How does a nanobody grip helices whose surface mixes oily side chains with acids and bases? It has to cover the nonpolar patches without stranding a charge away from water or a partner. That is the problem posed by large ribosomal subunit protein uL29 from Chloroflexota. Every structure here, like every gain, loss or neutral effect, is a computational estimate rather than a measurement.

The target sequence is: MAEMDDLRGLSDPDLADELENSQRALMNLRFRSATMQLSDAHAIRKARRRIARIYTIMRERELALATQ

The starting nanobody is: QVQLVESGGGLVQPGGSLRLSCAASGSISNIVVMGWYRQAPGEQRESVASMFIIGVTKYADSVKGRFTISRDNAKNTVALQMNSLKPEDTAVYYCHALSVDDDDVDDYWGQGTQVTVSS

Residues are numbered sequentially along each chain, not by an antibody scheme. All mutations are in the binder, and each design is built on and compared with the best so far, called the reference.

Can you tell whether S29F with S99H damages the interface? No, it likely benefits binding, and this design becomes the reference. Neither serine had a steady contact. In CDR1, F29 now lies against target R59 and makes a backbone hydrogen bond with it, although binder N30 stops resting on target Y55. H99 in CDR3 finds no partner. A ring beside arginine is a plausible source of the gain, but the mutations are not tested separately.

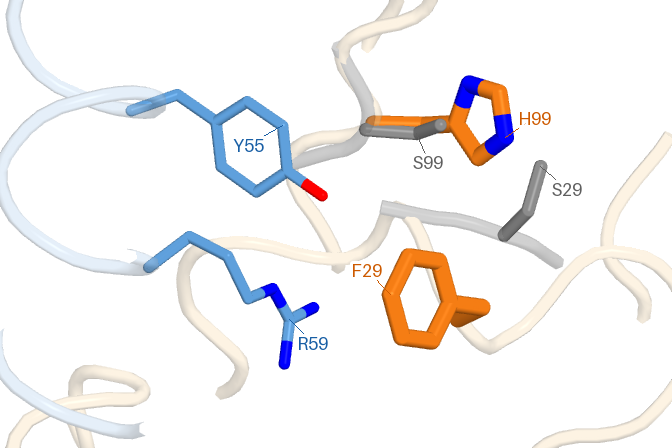
S29F and S99H are shown with target Y55 and R59, with old side chains gray, new ones orange and target residues blue. Here and below, any dashes link polar atoms that lie close in one sampled model; a bond that most other predictions lack is treated as absent in the text.

If we introduce L98Y, should we expect the binder to improve? No, expect a steep decline. The CDR3 leucine sits against target Q23. Tyrosine keeps that contact and reaches target I51, but binder F29 loses its backbone hydrogen bond to target R59. The larger, stiffer side chain may disturb how the binder is seated.

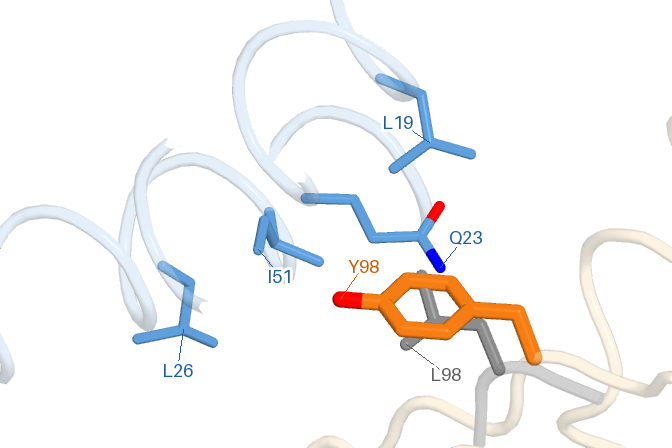
L98Y is shown with target L19, Q23, L26 and I51.

Does combining F29Y, I53T and D107E leave affinity intact? No, predicted affinity drops. Position 29 trades target R59 for a backbone hydrogen bond with Y55. In CDR2, threonine gives up isoleucine's contacts with target Y55 and R59, keeps M58 and hydrogen-bonds to E62. Position 107 exchanges a hydrogen bond to target Q23 for contact with M27. Binder F52 also leaves target M58, so lost nonpolar coverage is a reasonable suspect.

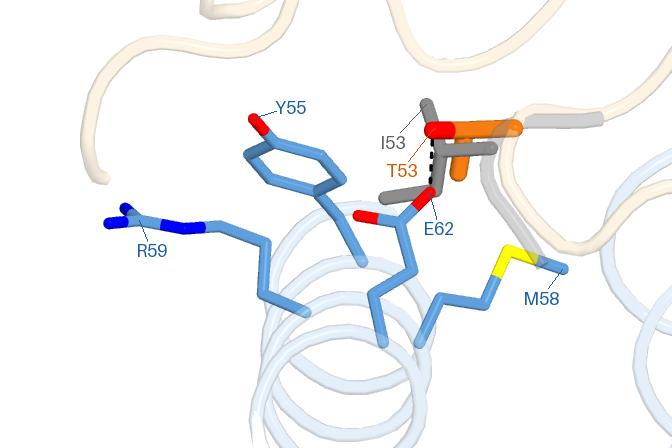
I53T is shown with target Y55, M58, R59 and E62.

In your view, does V32E with F52Y make the binder stick better? No, predicted binding is far worse, and the model cannot place the binder reliably. In the reference, V32 covers target L19 and Y55, while F52 covers A16, L19 and M58. Burying a glutamate in this oily patch would be costly, though this design cannot separate that from the tyrosine's effect.

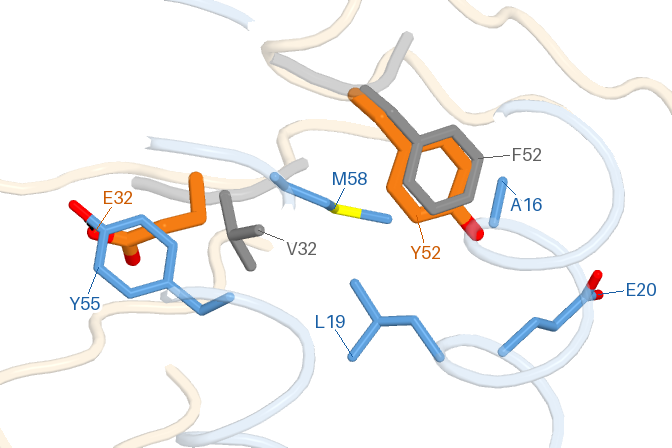
F52Y and V32E are shown with target A16, L19, E20, Y55 and M58.

What is your call on F52W with V105E: keep, cut or indifferent? Cut, as predicted binding worsens sharply and no dependable binding arrangement emerges. The original V105 in CDR3 nestles among target L26, I51 and R48, with a backbone hydrogen bond to R30. Despite those arginines, glutamate may suit the nonpolar neighbors poorly, and tryptophan may crowd the patch around target L19. Either could be responsible.

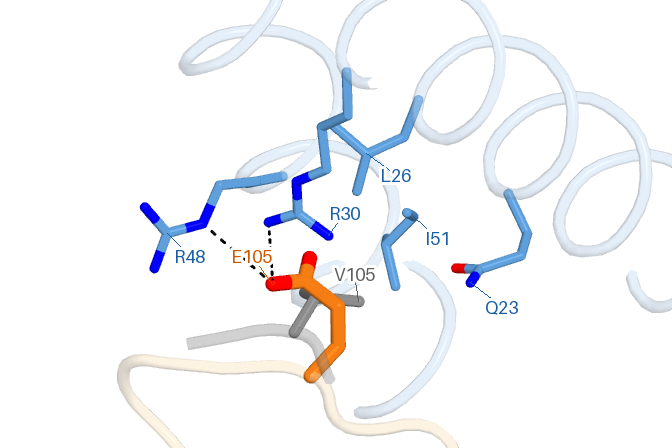
V105E is shown with target Q23, L26, R30, R48 and I51.

Does I53T on its own damage the interface? Yes, binding likely suffers. Threonine again keeps target M58 and hydrogen-bonds to E62 while letting go of Y55 and R59. In this setting, the polar bond apparently does not repay the surface that isoleucine covered.

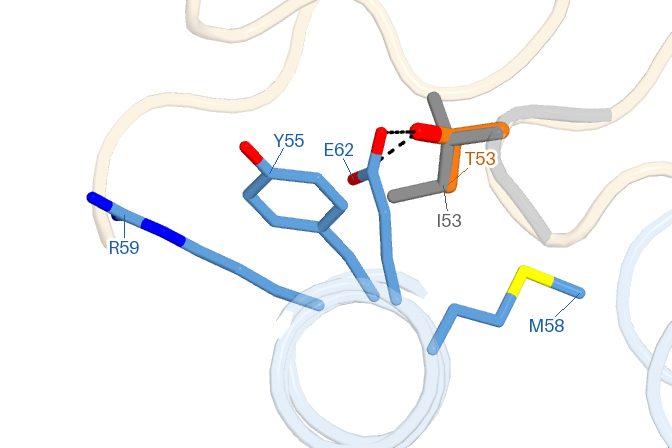
I53T is shown with target Y55, M58, R59 and E62.

Should we expect an improvement from F52R? No, expect a large decline. Arginine abandons target A16 and L19, retains M58 and forms a salt bridge with E62. The binder shifts, picking up contacts elsewhere but pulling its V32 off target L19 and its I53 off target Y55 and M58. The charge seems to find a partner at the expense of the nonpolar core.

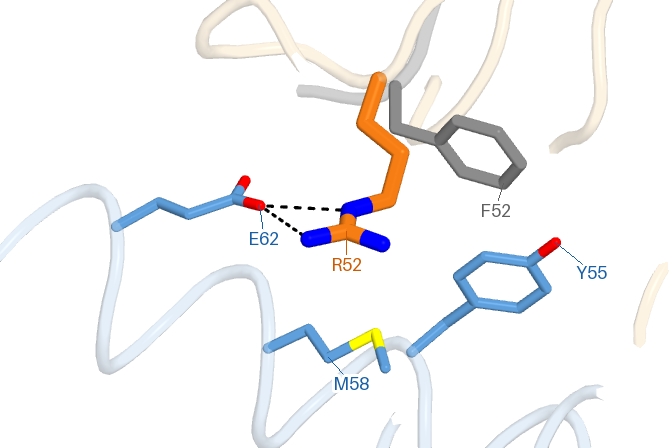
F52R is shown with target Y55, M58 and E62, with the old binder laid onto the new pose.

Does F29Q with I31V leave affinity intact? Yes, predicted affinity is about the same, and the reference stays. Glutamine replaces the contacts with target R59 by a backbone hydrogen bond with Y55, and position 31 loses only a faint brush with R59. An aromatic ring at 29 therefore looks dispensable, at least in this pairing.

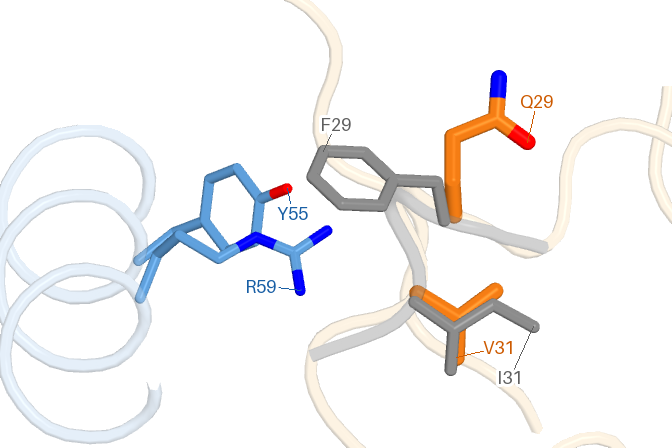
F29Q and I31V are shown with target Y55 and R59.

Would you say F29W with V100S makes the binder stick better? No, it makes predicted binding worse. Tryptophan preserves the contacts with target R59 and adds hydrogen bonding with Y55. In CDR3, however, V100 sat firmly against target A52 and Y55, whereas serine only skims them and I51. Losing that nonpolar cover may outweigh whatever tryptophan offers.

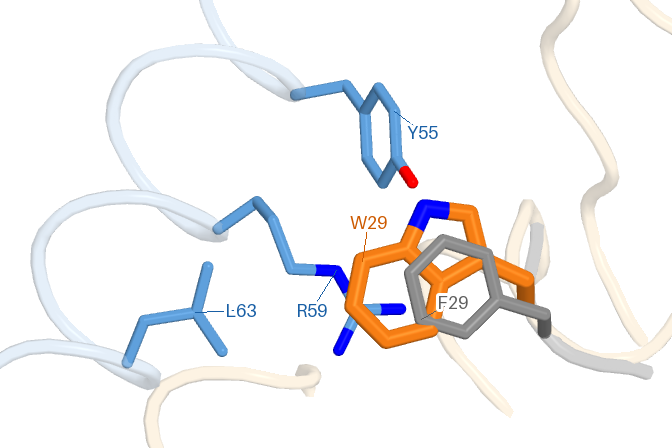
F29W is shown with target Y55, R59 and L63.

Keep, cut or indifferent on H99R, D101L and D103E together? Indifferent, since predicted binding is flat, so they are not carried forward. Positions 99 and 101 have no lasting target contact before or after. The longer E103 keeps the backbone hydrogen bond with target R48 and reaches R49 to form a salt bridge. That pairing brings no net gain here, perhaps because exposed charges are already well served by water.

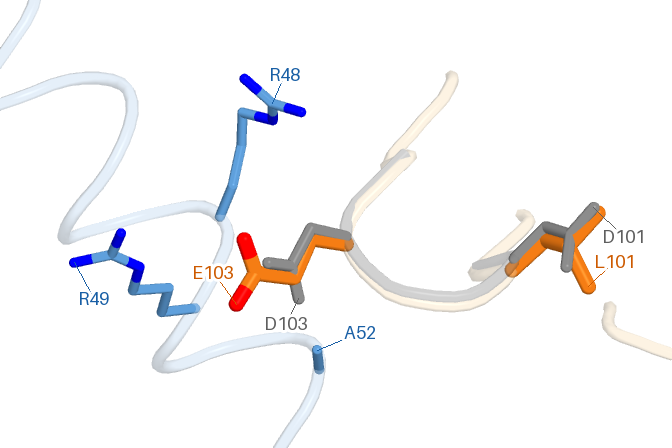
D103E and D101L are shown with target R48, R49 and A52.

Can you tell whether I54F damages the interface? Yes, binding likely suffers. The CDR2 isoleucine touches target D12 and M58, and phenylalanine adds L15, R61 and E62. Elsewhere, binder L98 gains target L19, but binder V56, V100 and V105 lose target A16, A52 and R48, respectively. The ring may act as a wedge, improving its own surroundings while loosening the wider fit.

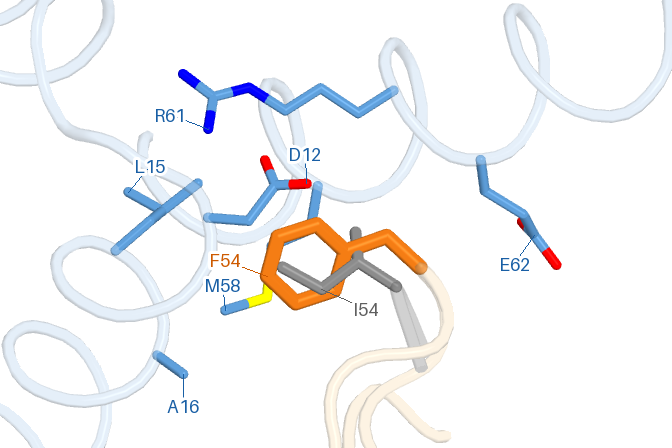
I54F is shown with target D12, L15, A16, M58, R61 and E62.

If we introduce V32A, should we expect the binder to improve? Yes, improvement is expected, and this design becomes the reference. Alanine in CDR1 keeps target Y55 and gives up L19, which binder V33 now covers. Binder I53 moves from target R59 to E62, F52 releases target M58, and F29 loses its backbone bond with target R59. The smaller side chain may let the loops settle more comfortably, though the contacts alone do not explain the gain.

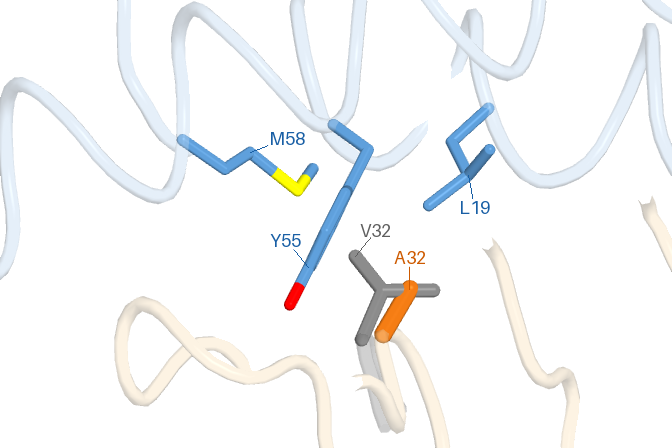
V32A is shown with target L19, Y55 and M58.

Do D104Y, D106Y and D107L leave affinity intact? No, predicted affinity drops. These CDR3 aspartates lightly touched the target: D104 at R48, D106 at R30, and D107 at Q23, M27 and R30. Neither tyrosine finds a steady partner, though leucine settles against target Q23 and M27. Other contacts come and go, with binder V33 and I53 leaving target L19 and Y55. Removing acids near target arginines may also forfeit electrostatic attraction.

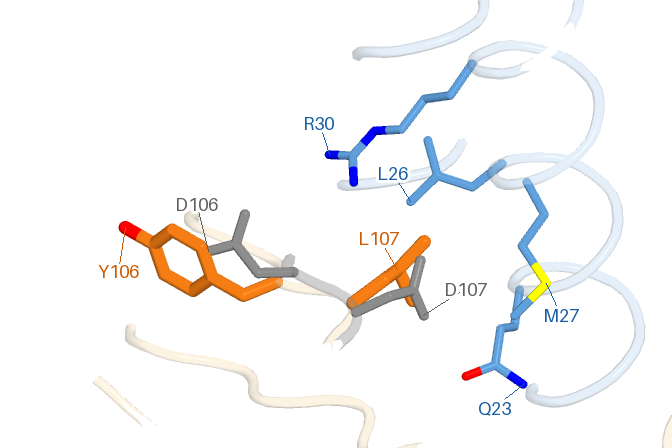
D107L and D106Y are shown with target Q23, L26, M27 and R30.

Does I53T make the binder stick better now that A32 is in place? No, predicted binding stays roughly where it was, and isoleucine is retained. Isoleucine here touches target Y55, M58 and E62. Threonine hydrogen-bonds to E62 and this time keeps Y55 as well as M58, which may be why the earlier penalty disappears. A mutation's cost can depend on its neighbors.

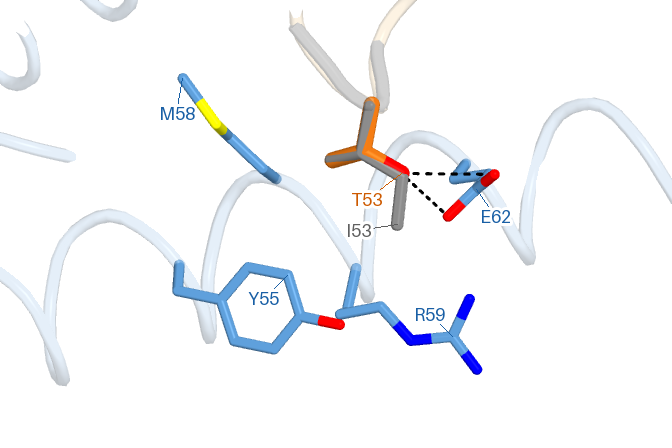
I53T is shown with target Y55, M58, R59 and E62.

What is your call on N30L, V56I and L98Q? Cut, because predicted binding is much worse and the binder's placement becomes uncertain. Previously N30 only grazed target Y55, V56 rested on target D12 and A16, and L98 leaned on target Q23. Added bulk at 56 or added polarity at 98 could spoil the fit, but no single mutation can be blamed.

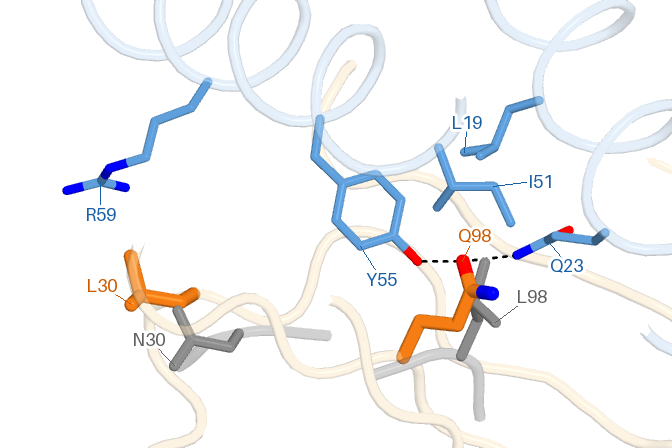
L98Q and N30L are shown with target L19, Q23, I51, Y55 and R59.

Does the combination D101R, D102G and D103E damage the interface? No, it likely benefits binding, and we adopt it as the reference. Position 101 still has no steady partner, and position 102 still just brushes target A52. E103 keeps the backbone hydrogen bond with target R48 and now lies against R49, while binder V100 gains target I51. Glycine's flexibility or reduced repulsion within this acidic loop may help. D103E also appeared in a neutral design, so it cannot simply take the credit.

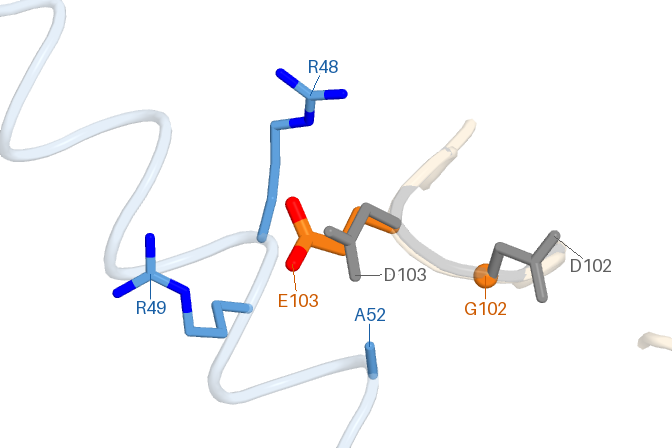
D103E and D102G are shown with target R48, R49 and A52.

Should we expect F52Y alone to improve the binder? No, expect no meaningful change, so phenylalanine stays. Both rings cover target A16 and L19, and the hydroxyl adds no contact. This points toward V32E as the trouble in the earlier pairing, although the reference has changed since then.

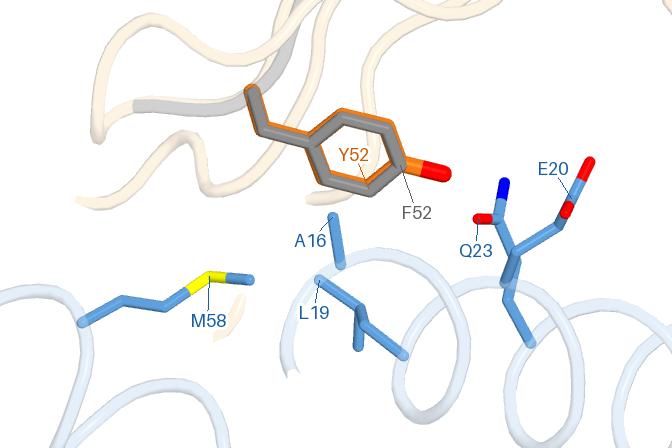
F52Y is shown with target A16, L19, E20, Q23 and M58.

Does F52V leave affinity intact? Yes, predicted affinity is intact, though with no gain to carry forward. Valine keeps target A16 and exchanges L19 for M58, while binder I54 gains target E62. Set beside the results for tyrosine and arginine, this suggests that an uncharged, largely nonpolar side chain matters more at 52 than a ring does.

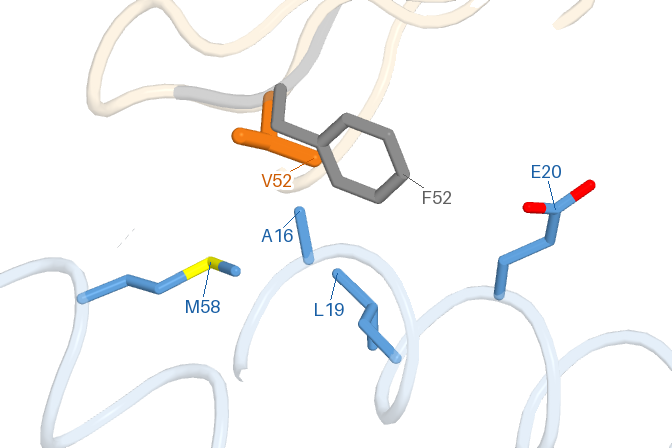
F52V is shown with target A16, L19, E20 and M58.

In your view, do I54H, H96L and D107M make the binder stick better? No, they make predicted binding worse. H54 keeps target D12 and M58, adds A16 and hydrogen-bonds to the D12 backbone. M107 adds target Q23 to its contact with M27. But H96 had a hydrogen bond to target Q23 and rested on M27, whereas leucine merely grazes Q23. Binder F29, V33 and K58 also lose contacts with target Y55, L19 and E20, respectively, so the cost may be spread out.

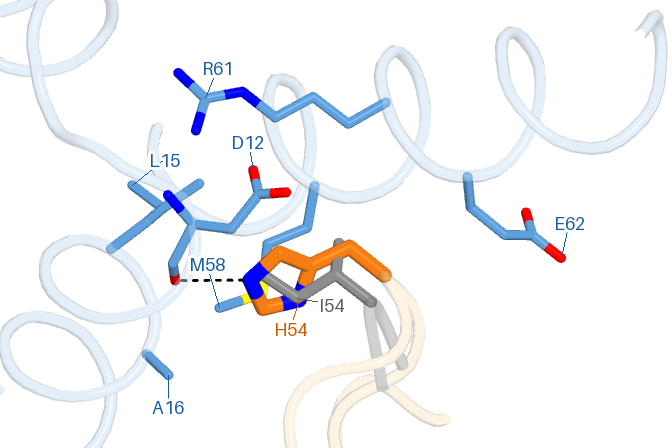
I54H is shown with target D12, L15, A16, M58, R61 and E62.

The best design carries S29F, V32A, S99H, D101R, D102G and D103E. It is predicted to bind far better than the start, with a confidently modelled interface.

Its sequence is: QVQLVESGGGLVQPGGSLRLSCAASGSIFNIAVMGWYRQAPGEQRESVASMFIIGVTKYADSVKGRFTISRDNAKNTVALQMNSLKPEDTAVYYCHALHVRGEDVDDYWGQGTQVTVSS

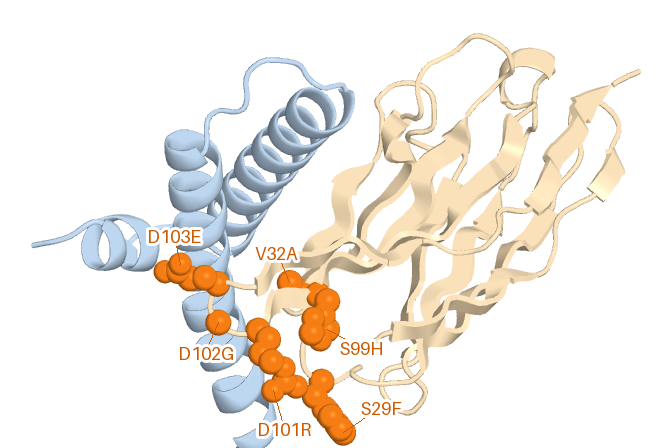
The whole final complex is shown with the target pale blue, the binder pale orange and the side chains that differ from the start as orange spheres.

What, then, does this target want? The predictions favor close nonpolar coverage of its A16, L19, I51, Y55 and M58. On the binder, that means a small alanine at 32, with V33 covering target L19, and phenylalanine, tyrosine or valine at 52. It also means compact aliphatic side chains at 53, 54, 56, 98, 100 and 105, although several of these are tested only in combination, and threonine serves at 53 when it keeps target Y55. Position 29 appears more tolerant.

Around that core, the favored design pairs binder K58 with target D17 and E20, binder H96 with target Q23 and M27, and binder E103 and D104 with target R49 and R48. The predictions argue against arginine at 52 and bulky rings at 54 or 98 and, less directly, against acids at 32 or 105 and stripping the acids from 104, 106 and 107. Throughout, they favor preserving the fit of the whole interface over adding contacts at any one residue.